Student: The target is the bacterial SseB protein N-terminal domain-containing protein: MAAFIKQANTYFVALYPQSGGSGRINFYCADDYRLYVIFTEDAASSTNTFNAGTKTGVAYADIVHFPYYIDLARNEKPVNVTFNPDATPPRFVIHSNEPIGEGEM

The starting antibody Fv is: VH: QVQLQESGPGLVKPSETLSLTCAVSGYSISKFLYLGWIRQPPGKGLEWIGSIDFEGLTHYNPSLKSRVTISVDTSKNQFSLKLSSVTAADTAVYYCAGDPLEDDGSENWGQGTLVTVSS VL: QSVLTQPPSVSAAPGQKVTISCSGSSSNIGSRSVSWYQQLPGTAPKRLIYDSSKRPSGIPDRFSGSKSGTSATLGITGLQTGDEADYYCGTREPFDIVVFGGGTKLEIK

This is the structural model for those sequences.
């Protein structure tokens, strides 16, 4: 399974108005890649996955971090998704393209 | 080893609801990324009906979407198809299929079950 | 009428090669991964090609896939009588809607 970096072109957001609250962001990326980020109260008990046939990743994040993901998706152009299959568990990173100067900001 | 098996009535009357179940064995249904239904009228091509993902998000073929419901029963390790208001045009072999969360590019398909819509 | 267009049939002799075409649009083949499926008589379809050119484990390398623009191609070399089947291309419309081609019957004479 190969690592990749793909630019996210669009995203879809869903919030589930249930006890405890949960949500989801789908990042639709170049070359038909996608990452579904599932926001839950117990993200640490879940394992990131990647389906090579559909080029679809699933990652989990704590629901308290949902606003940070929304802020990144709304404010950064472009947003990228990076996958590292050799990490334990396999790691997705959602990031900007532009470097941020340390100590200059 | 993962196995999918369709079940349900082989004959349905026009205007009624076609109802099928896909039983999953050898694997937890909660470990599928997508679970889907595909049909094939006799002597014709494949038609995707719809899918439901691991979190319950559904997508349906636009030509069928007003009549289709796909749902999952994790306690029974099964998922289902309901197609309302059937006509003879809905006569087909119905397949269930699943893509695991982790996959090498292959898919799991059931054997298919023929459903005939006849008065 | 299928959104993805395939020839209704192709034929070739054992040992030869054949290609099967699949024509679509910018909203499907042009921007999405293509899969190919083999359906042997009386059986469920089996995925031969995913991500336009990749083979699942267990699929021999005499099956190949490619795409260019809004068209995709399945190539089969070293044809065997057991390759006689229907072949379908498949892809996604935007946001996970799945479409199939009309299918191509491969006859081995």
């Amino acid at each position: 399974m190969a690592a990749f970096i793909k630019q996210a072109n669009t995203y879809f957001v869903a919030l589930y108005p249930q006890s405890g609250g949960s949500g989801r962001i789908n990042f639709y990326c170049a070359d038909d890649y996608r990452l579904y980020v599932i926001f839950t109260e117990d993200a640490a008990s879940s394992t990131n996955t990647f389906n090579a046939g559909t080029k679809t990743g699933v990652a989990y994040a704590d629901i308290v971090h949902f606003p940070y993901y929304i802020d990144l998706a709304r404010n950064e152009k472009p947003v990228n998704v990076t996958f590292n299959p050799d990490a334990t568990p396999p790691r997705f990173v959602i990031h900007s393209n532009e470097p941020i100067g340390e100590g200059e900001m | 080893q993962v196995q999918l098996q369709e079940s349900g009535p082989g004959l349905v009357k026009p205007s009624e609801t076609l109802s099928l179940t896909c039983a999953v064995s050898g694997y937890s249904i909660s470990k599928f990324l997508y679970l889907g239904w595909i049909r094939q009228p006799p002597g014709k091509g494949l038609e995707w009906i719809g899918s439901i993902d691991f979190e319950g998000l559904t997508h349906y073929n636009p030509s069928l979407k007003s009549r289709v419901t796909i749902s999952v029963d994790t306690s029974k390790n099964q998922f289902s198809l309901k197609l309302s208001s059937v006509t003879a045009a809905d006569t087909a072999v119905y397949y269930c299929a699943g893509d695991p969360l982790e996959d090498d590019g292959s898919e799991n398909w059931g054997q298919g079950t023929l459903v005939t819509v006849s008065s | 009428q299928s959104v993805l267009t395939q020839p209704p049939s192709v034929s070739a002799a054992p040992g030869q090669k054949v290609t099967i075409s699949c024509s679509g649009s910018s909203s499907n083949i042009g921007s999405r991964s293509v899969s190919w499926y083999q359906q042997l008589p009386g059986t469920a379809p089996k995925r031969l090609i995913y991500d336009s050119s990749k083979r699942p484990s267990g699929i021999p390398d005499r099956f190949s896939g490619s795409k260019s623009g809004t068209s995709a191609t399945l190539g089969i070399t070293g044809l065997q009588t057991g390759d006689e089947a229907d072949y379908y291309c498949g892809t996604r419309e935007p946001f996970d809607i799945v479409v199939f081609g009309g299918g191509t019957k491969l006859e081995i004479k």

Tutor: All structures and binding outcomes here are computed predictions, not measurements.

Student: Numbering each chain sequentially, what about VH p.Leu101Trp with VL p.Ser31Asp, p.Ser33Arg and p.Phe95Ile?

Tutor: VH Leu101 contacts target Thr49 and Asn51. VL Ser31 grazes target Asp32, Ser33 hydrogen-bonds to Asp32 and Lys55, and Phe95 rests against Tyr28. The variant is predicted to bind much worse. No reliable pose emerges, leaving the cause open.

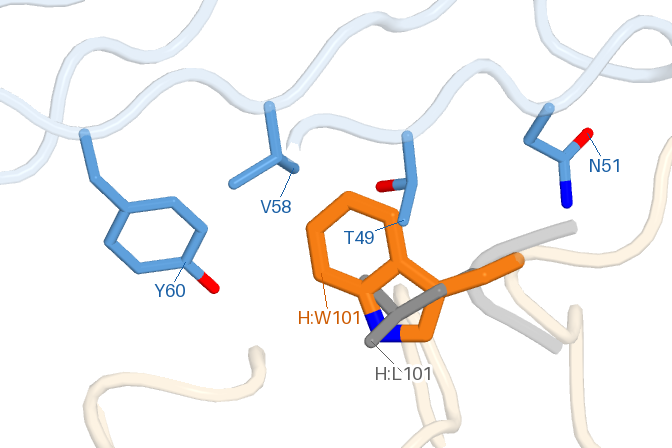
VH p.Leu101Trp overlaid on the parent pose near target Thr49 and Asn51, with old side chains gray, new ones orange and target residues blue. Here and below, any dashes link polar atoms that lie close in one sampled model; the text follows the consensus of the predictions, so the two can differ.

Student: And VL p.Ser33Gln with p.Arg92Asp?

Tutor: Like Ser33, Arg92 engages target Asp32, through a salt bridge. Predicted binding is far worse, without a dependable pose. Placing an acid near Asp32 may cause repulsion.

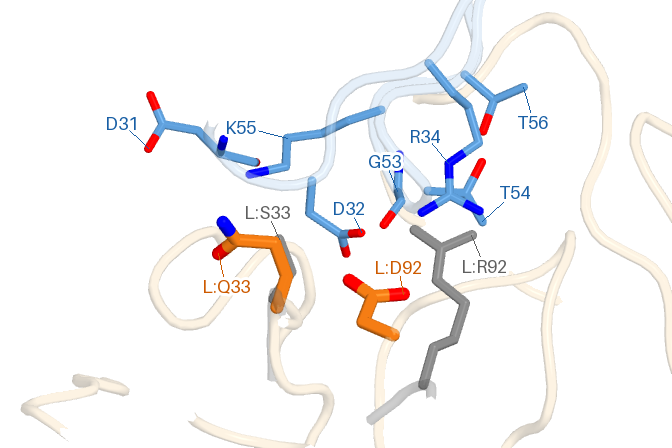
VL p.Ser33Gln and p.Arg92Asp overlaid on the parent pose near target Asp32 and Lys55.

Student: What of VH p.Asp53Gly and p.Leu57Gln with VL p.Arg32Met and p.Asp96Gln?

Tutor: VH Asp53 and Leu57 meet target Arg24; VL Arg32 and Asp96 pair with target Asp32 and Arg34. This is predicted to bind much worse. Its placement is uncertain, plausibly because three salt bridges disappear together.

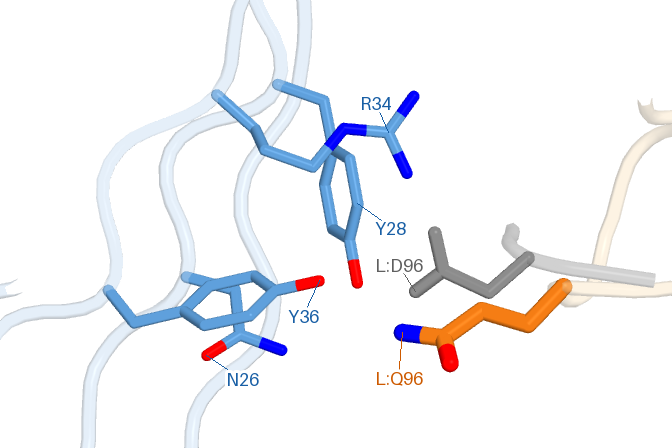
VL p.Asp96Gln overlaid on the parent pose near target Arg34 and Tyr36.

Student: Next, VH p.Leu33Pro and p.Pro100Leu with VL p.Arg92Lys and p.Phe95Leu?

Tutor: Besides those VL contacts, VH Leu33 sits against target Tyr36, Asn51 and Thr56, and Pro100 makes a backbone hydrogen bond to Asn51. Far worse binding is predicted, with no trustworthy pose. Adding and removing prolines could reshape both VH loops.

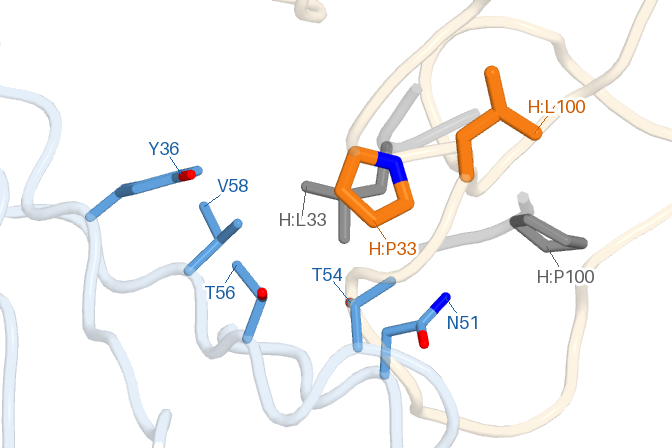
VH p.Leu33Pro and p.Pro100Leu overlaid on the parent pose near target Tyr36 and Asn51.

Student: How about VH p.Tyr34Trp with VL p.Asp51Glu?

Tutor: Tyr34 hydrogen-bonds to target Tyr36 and touches Thr54, while VL Asp51 pairs with target Lys55. The pair is predicted to bind much worse. No convincing pose forms; perhaps one of the larger side chains lacks room.

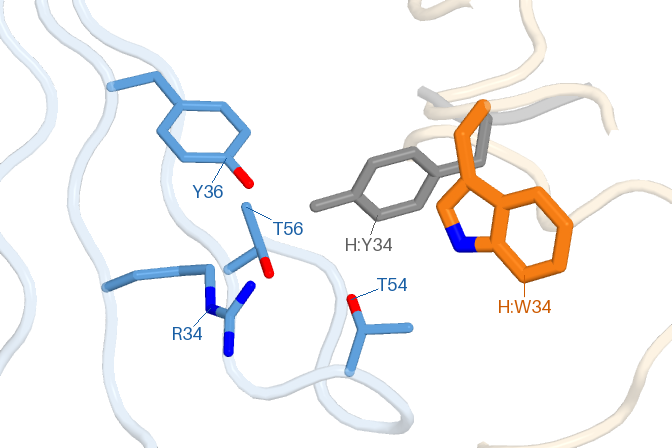
VH p.Tyr34Trp near target Tyr36 and Thr54.

Student: And VH p.Leu57Ser with VL p.Tyr50His?

Tutor: Leu57 leans on target Arg24, and framework Tyr50 on target Ala52 and Gly53. Predicted binding is about the same, so the parent sequence stays. Serine only brushes Arg24 and histidine keeps just Gly53, suggesting the lost packing matters little.

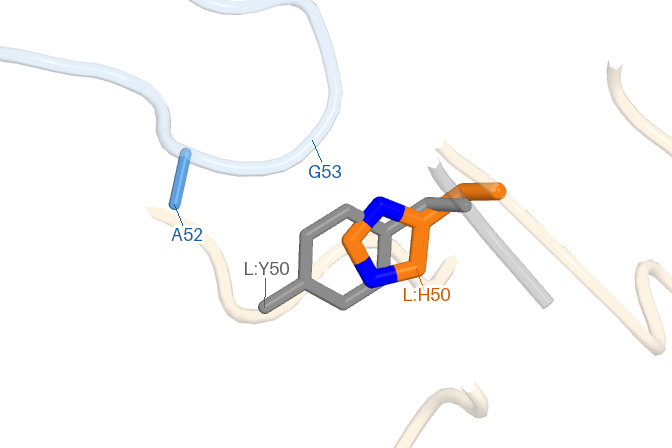
VL p.Tyr50His near target Ala52 and Gly53.

Student: What about VH p.Asp53Trp and p.Leu57Trp?

Tutor: Both originals contact target Arg24, Asp53 by a salt bridge. This step is predicted to bind worse. Trp53 reaches target Tyr36 and Thr54, and Trp57 covers Phe12 and Arg24. The added packing apparently cannot repay losing the bridge and VH Tyr34's hydrogen bond.

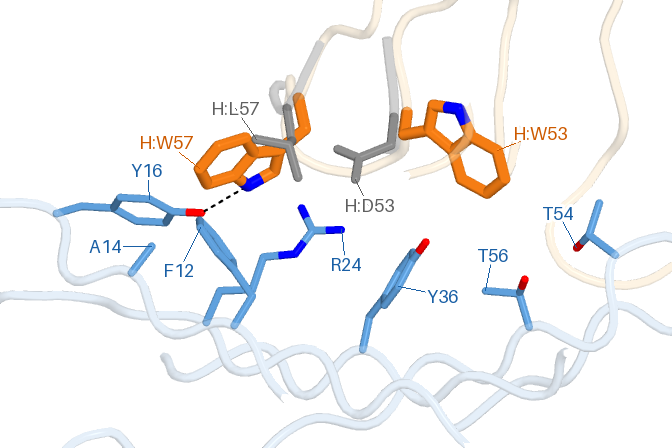
VH p.Asp53Trp and p.Leu57Trp near target Phe12, Arg24 and Tyr36.

Student: Then VH p.Asp103Ser with VL p.Ser31Arg?

Tutor: Asp103 only skims target Phe50, Asn51 and Ala52, as Ser31 does target Asp32. The variant is predicted to bind much better and becomes the parent sequence. Ser103 forms backbone-to-backbone hydrogen bonds with Phe50 and Ala52 and nestles against Asn51, which VH Asp99 now hydrogen-bonds. Arg31 remains peripheral. A small, neutral residue may let the two loops close together, though neither substitution appears alone.

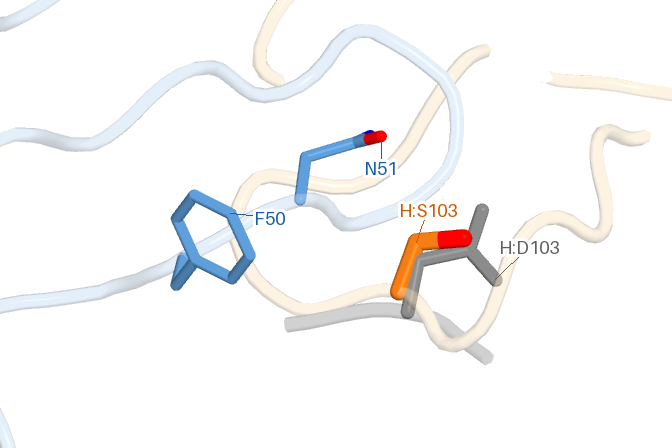
VH p.Asp103Ser near target Phe50 and Asn51.

Student: From there, VH p.Phe54His with VL p.Arg92Phe?

Tutor: Phe54 lies on target Tyr36, Ile38 and Val58, while Arg92 bridges to Asp32. Predicted binding becomes far worse. His54 contacts target Tyr60 instead, and Phe92 scarcely reaches Asp32. Giving up both hydrophobic packing and a charge pair probably explains it.

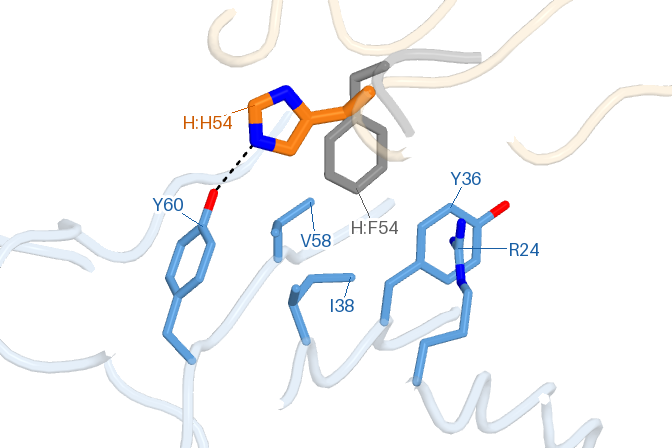
VH p.Phe54His near target Tyr36, Ile38, Val58 and Tyr60.

Student: What of VH p.Phe54Tyr with p.Pro100Ala?

Tutor: Phe54 covers that hydrophobic patch, and Pro100's backbone bonds to target Asn51. These are predicted to bind much worse, with no reliable pose. The hydroxyl may fit poorly, or alanine may loosen the loop.

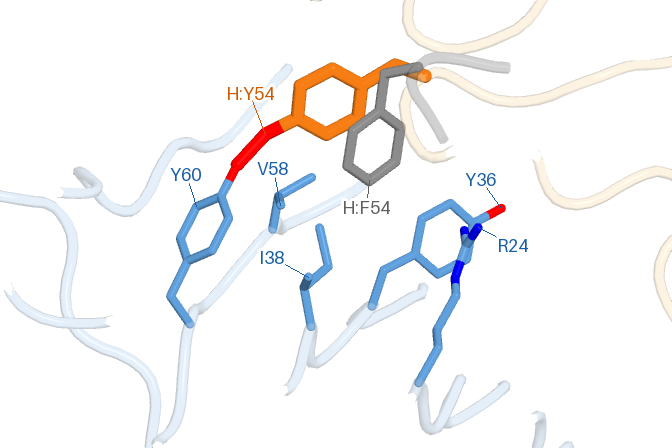
VH p.Phe54Tyr near target Tyr36, Ile38 and Val58.

Student: And VH p.Leu33Val, p.Phe54Thr and p.Pro100Gln with VL p.Ser33Lys?

Tutor: The VH residues collectively contact target Tyr36, Ile38, Asn51, Thr56 and Val58; VL Ser33 bonds to Asp32 and Lys55. Much worse binding is predicted. The pose is unresolved, but smaller side chains at VH 33 and 54 could leave gaps.

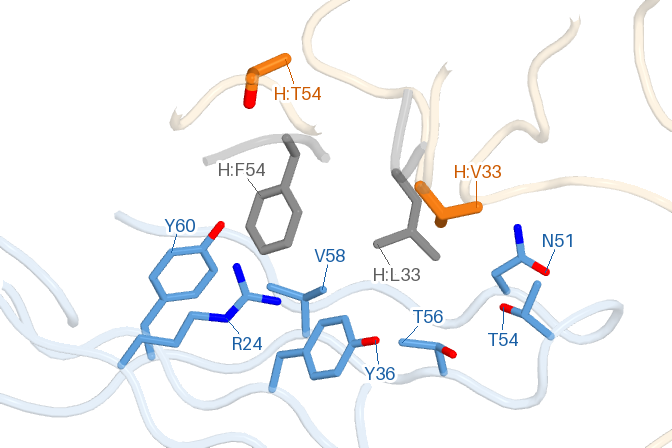
VH p.Leu33Val and p.Phe54Thr overlaid on the parent pose near target Tyr36 and Val58.

Student: How about VH p.Tyr34Leu and p.Glu55Asp with VL p.Arg32His and p.Asp96Glu?

Tutor: VH Tyr34 bonds to target Tyr36, and Glu55 touches Ile38. VL Arg32 meets target Asp32 but sits near positive Arg34, Asp96's partner. The combination is predicted to bind better, and all four enter the parent sequence.

VH Leu34 makes no lasting contact, but Asp55 adds a salt bridge to target Arg24 and a hydrogen bond to Tyr16. VL His32 hydrogen-bonds to Asp32, probably easing repulsion from Arg34. The longer VL Glu96 keeps the Arg34 bridge and bonds to Tyr28 and Tyr36, while VL Phe95 gains contacts. Each acid seems to find a suitable reach, though individual contributions are unknown.

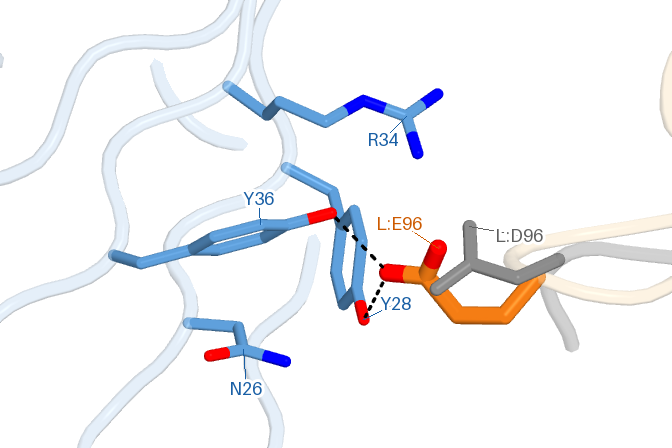
VL p.Asp96Glu near target Tyr28, Arg34 and Tyr36.

Student: Next, VH p.Asp55Leu with VL p.Phe95Gly?

Tutor: Asp55 holds target Tyr16 and Arg24; Phe95 rests on Thr10 and Tyr28, with a backbone bond to Arg34. The prediction is worse binding. Leu55 packs against Arg24 and Ile38 without polar bonds, Gly95 loses contact, and VL Glu96 releases Tyr28. Both sites probably contribute.

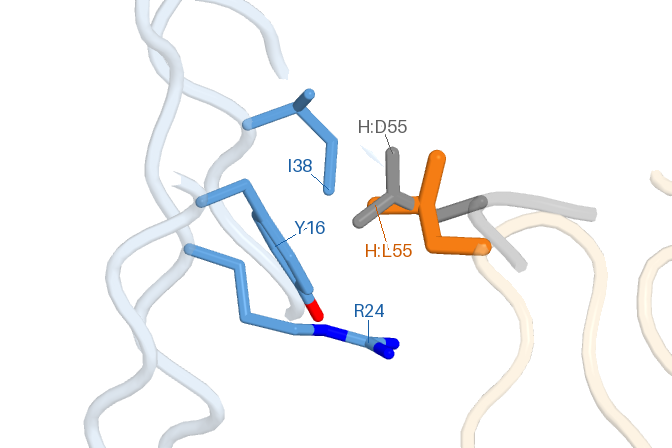
VH p.Asp55Leu near target Tyr16, Arg24 and Ile38.

Student: What about VH p.Asp53Ala, p.Asp99Arg and p.Leu101Phe with VL p.Phe95Ile?

Tutor: Asp53 pairs with target Arg24, Asp99 and Leu101 bond to Asn51, and Phe95 contacts Thr10, Tyr28 and Arg34. This is predicted to bind far worse, with no credible pose. Removing two interacting acids may be partly responsible.

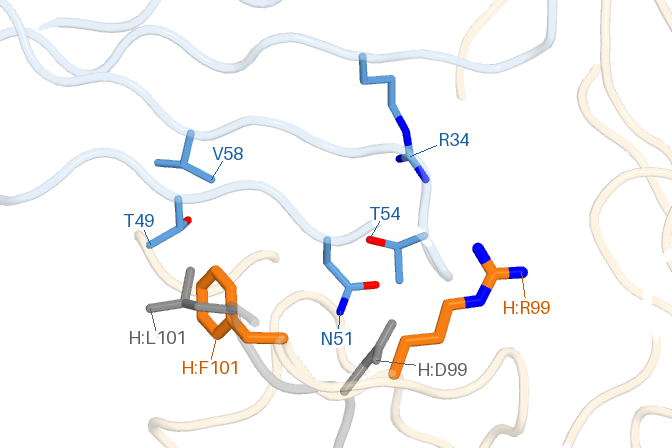
VH p.Leu101Phe and p.Asp99Arg near target Thr49 and Asn51.

Student: And VH p.Phe54Leu and p.Leu57Ile with VL p.Glu96Lys and p.Val98Arg?

Tutor: Phe54 covers the hydrophobic patch, Leu57 touches target Phe12 and Arg24, Glu96 bridges to Arg34, and Val98 has no stable contact. Predicted binding is much worse. Leu54 and Ile57 merely graze the target, and Arg98 stays clear. Lys96 bonds to Tyr28 but faces Arg34, likely turning attraction into repulsion.

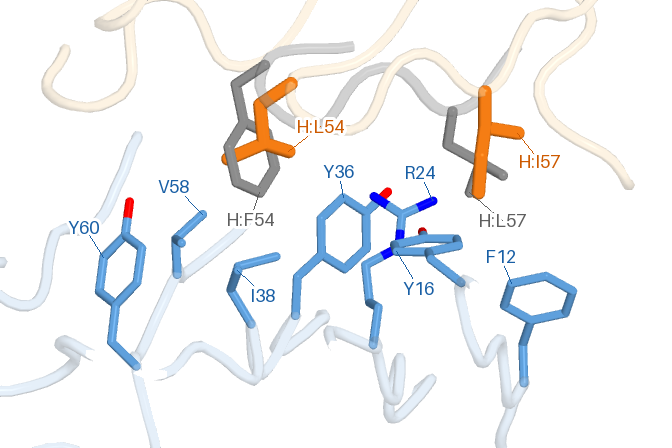
VH p.Phe54Leu and p.Leu57Ile near target Arg24, Tyr36 and Ile38.

Student: What of VH p.Asp55Val with VL p.Glu96Met?

Tutor: These acids pair with target Arg24 and Arg34 and bond to neighboring tyrosines. The variant is predicted to bind far worse. Val55 only packs against Arg24, Met96 hardly reaches Arg34 or Tyr36, and VL Phe95 loses contacts. Nonpolar side chains evidently cannot replace both polar networks.

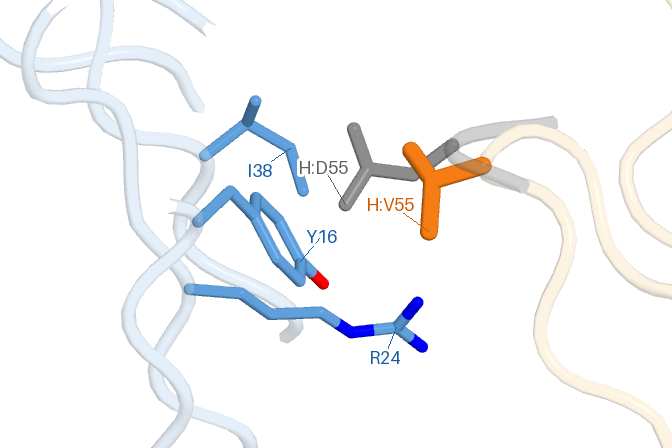
VH p.Asp55Val near target Tyr16, Arg24 and Ile38.

Student: Which design is best overall?

Tutor: The one carrying VH p.Tyr34Leu, p.Glu55Asp and p.Asp103Ser with VL p.Ser31Arg, p.Arg32His and p.Asp96Glu, predicted to bind much better than the start: VH: QVQLQESGPGLVKPSETLSLTCAVSGYSISKFLLLGWIRQPPGKGLEWIGSIDFDGLTHYNPSLKSRVTISVDTSKNQFSLKLSSVTAADTAVYYCAGDPLESDGSENWGQGTLVTVSS VL: QSVLTQPPSVSAAPGQKVTISCSGSSSNIGRHSVSWYQQLPGTAPKRLIYDSSKRPSGIPDRFSGSKSGTSATLGITGLQTGDEADYYCGTREPFEIVVFGGGTKLEIK

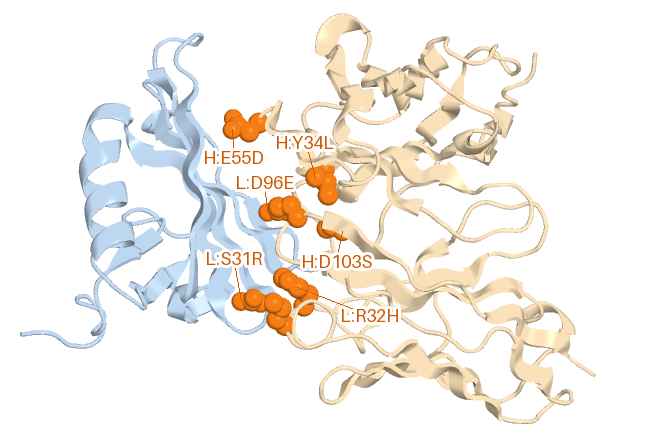
The final complex, with the target pale blue, the binder pale orange and substituted side chains as orange spheres.

Student: What does this target want from a binder?

Tutor: The predictions favor acids facing its arginines: aspartates at VH 53 and 55 for Arg24, and glutamate at VL 96 for Arg34. They favor VH Leu33 and Phe54 against the hydrophobic surface around target Tyr36, and VL Phe95 against Tyr28. The target loop around Asn51 suits hydrogen bonds from VH Asp99, Pro100, Leu101 and a small Ser103. Target Asp32 suits VL His32 and Ser33, and Lys55 suits VL Asp51.

They disfavor stripping those acids, putting lysine opposite Arg34, replacing VH Phe54 or Pro100, and trading salt bridges for bulk. Since substitutions always come in groups, each single-position preference remains an inference.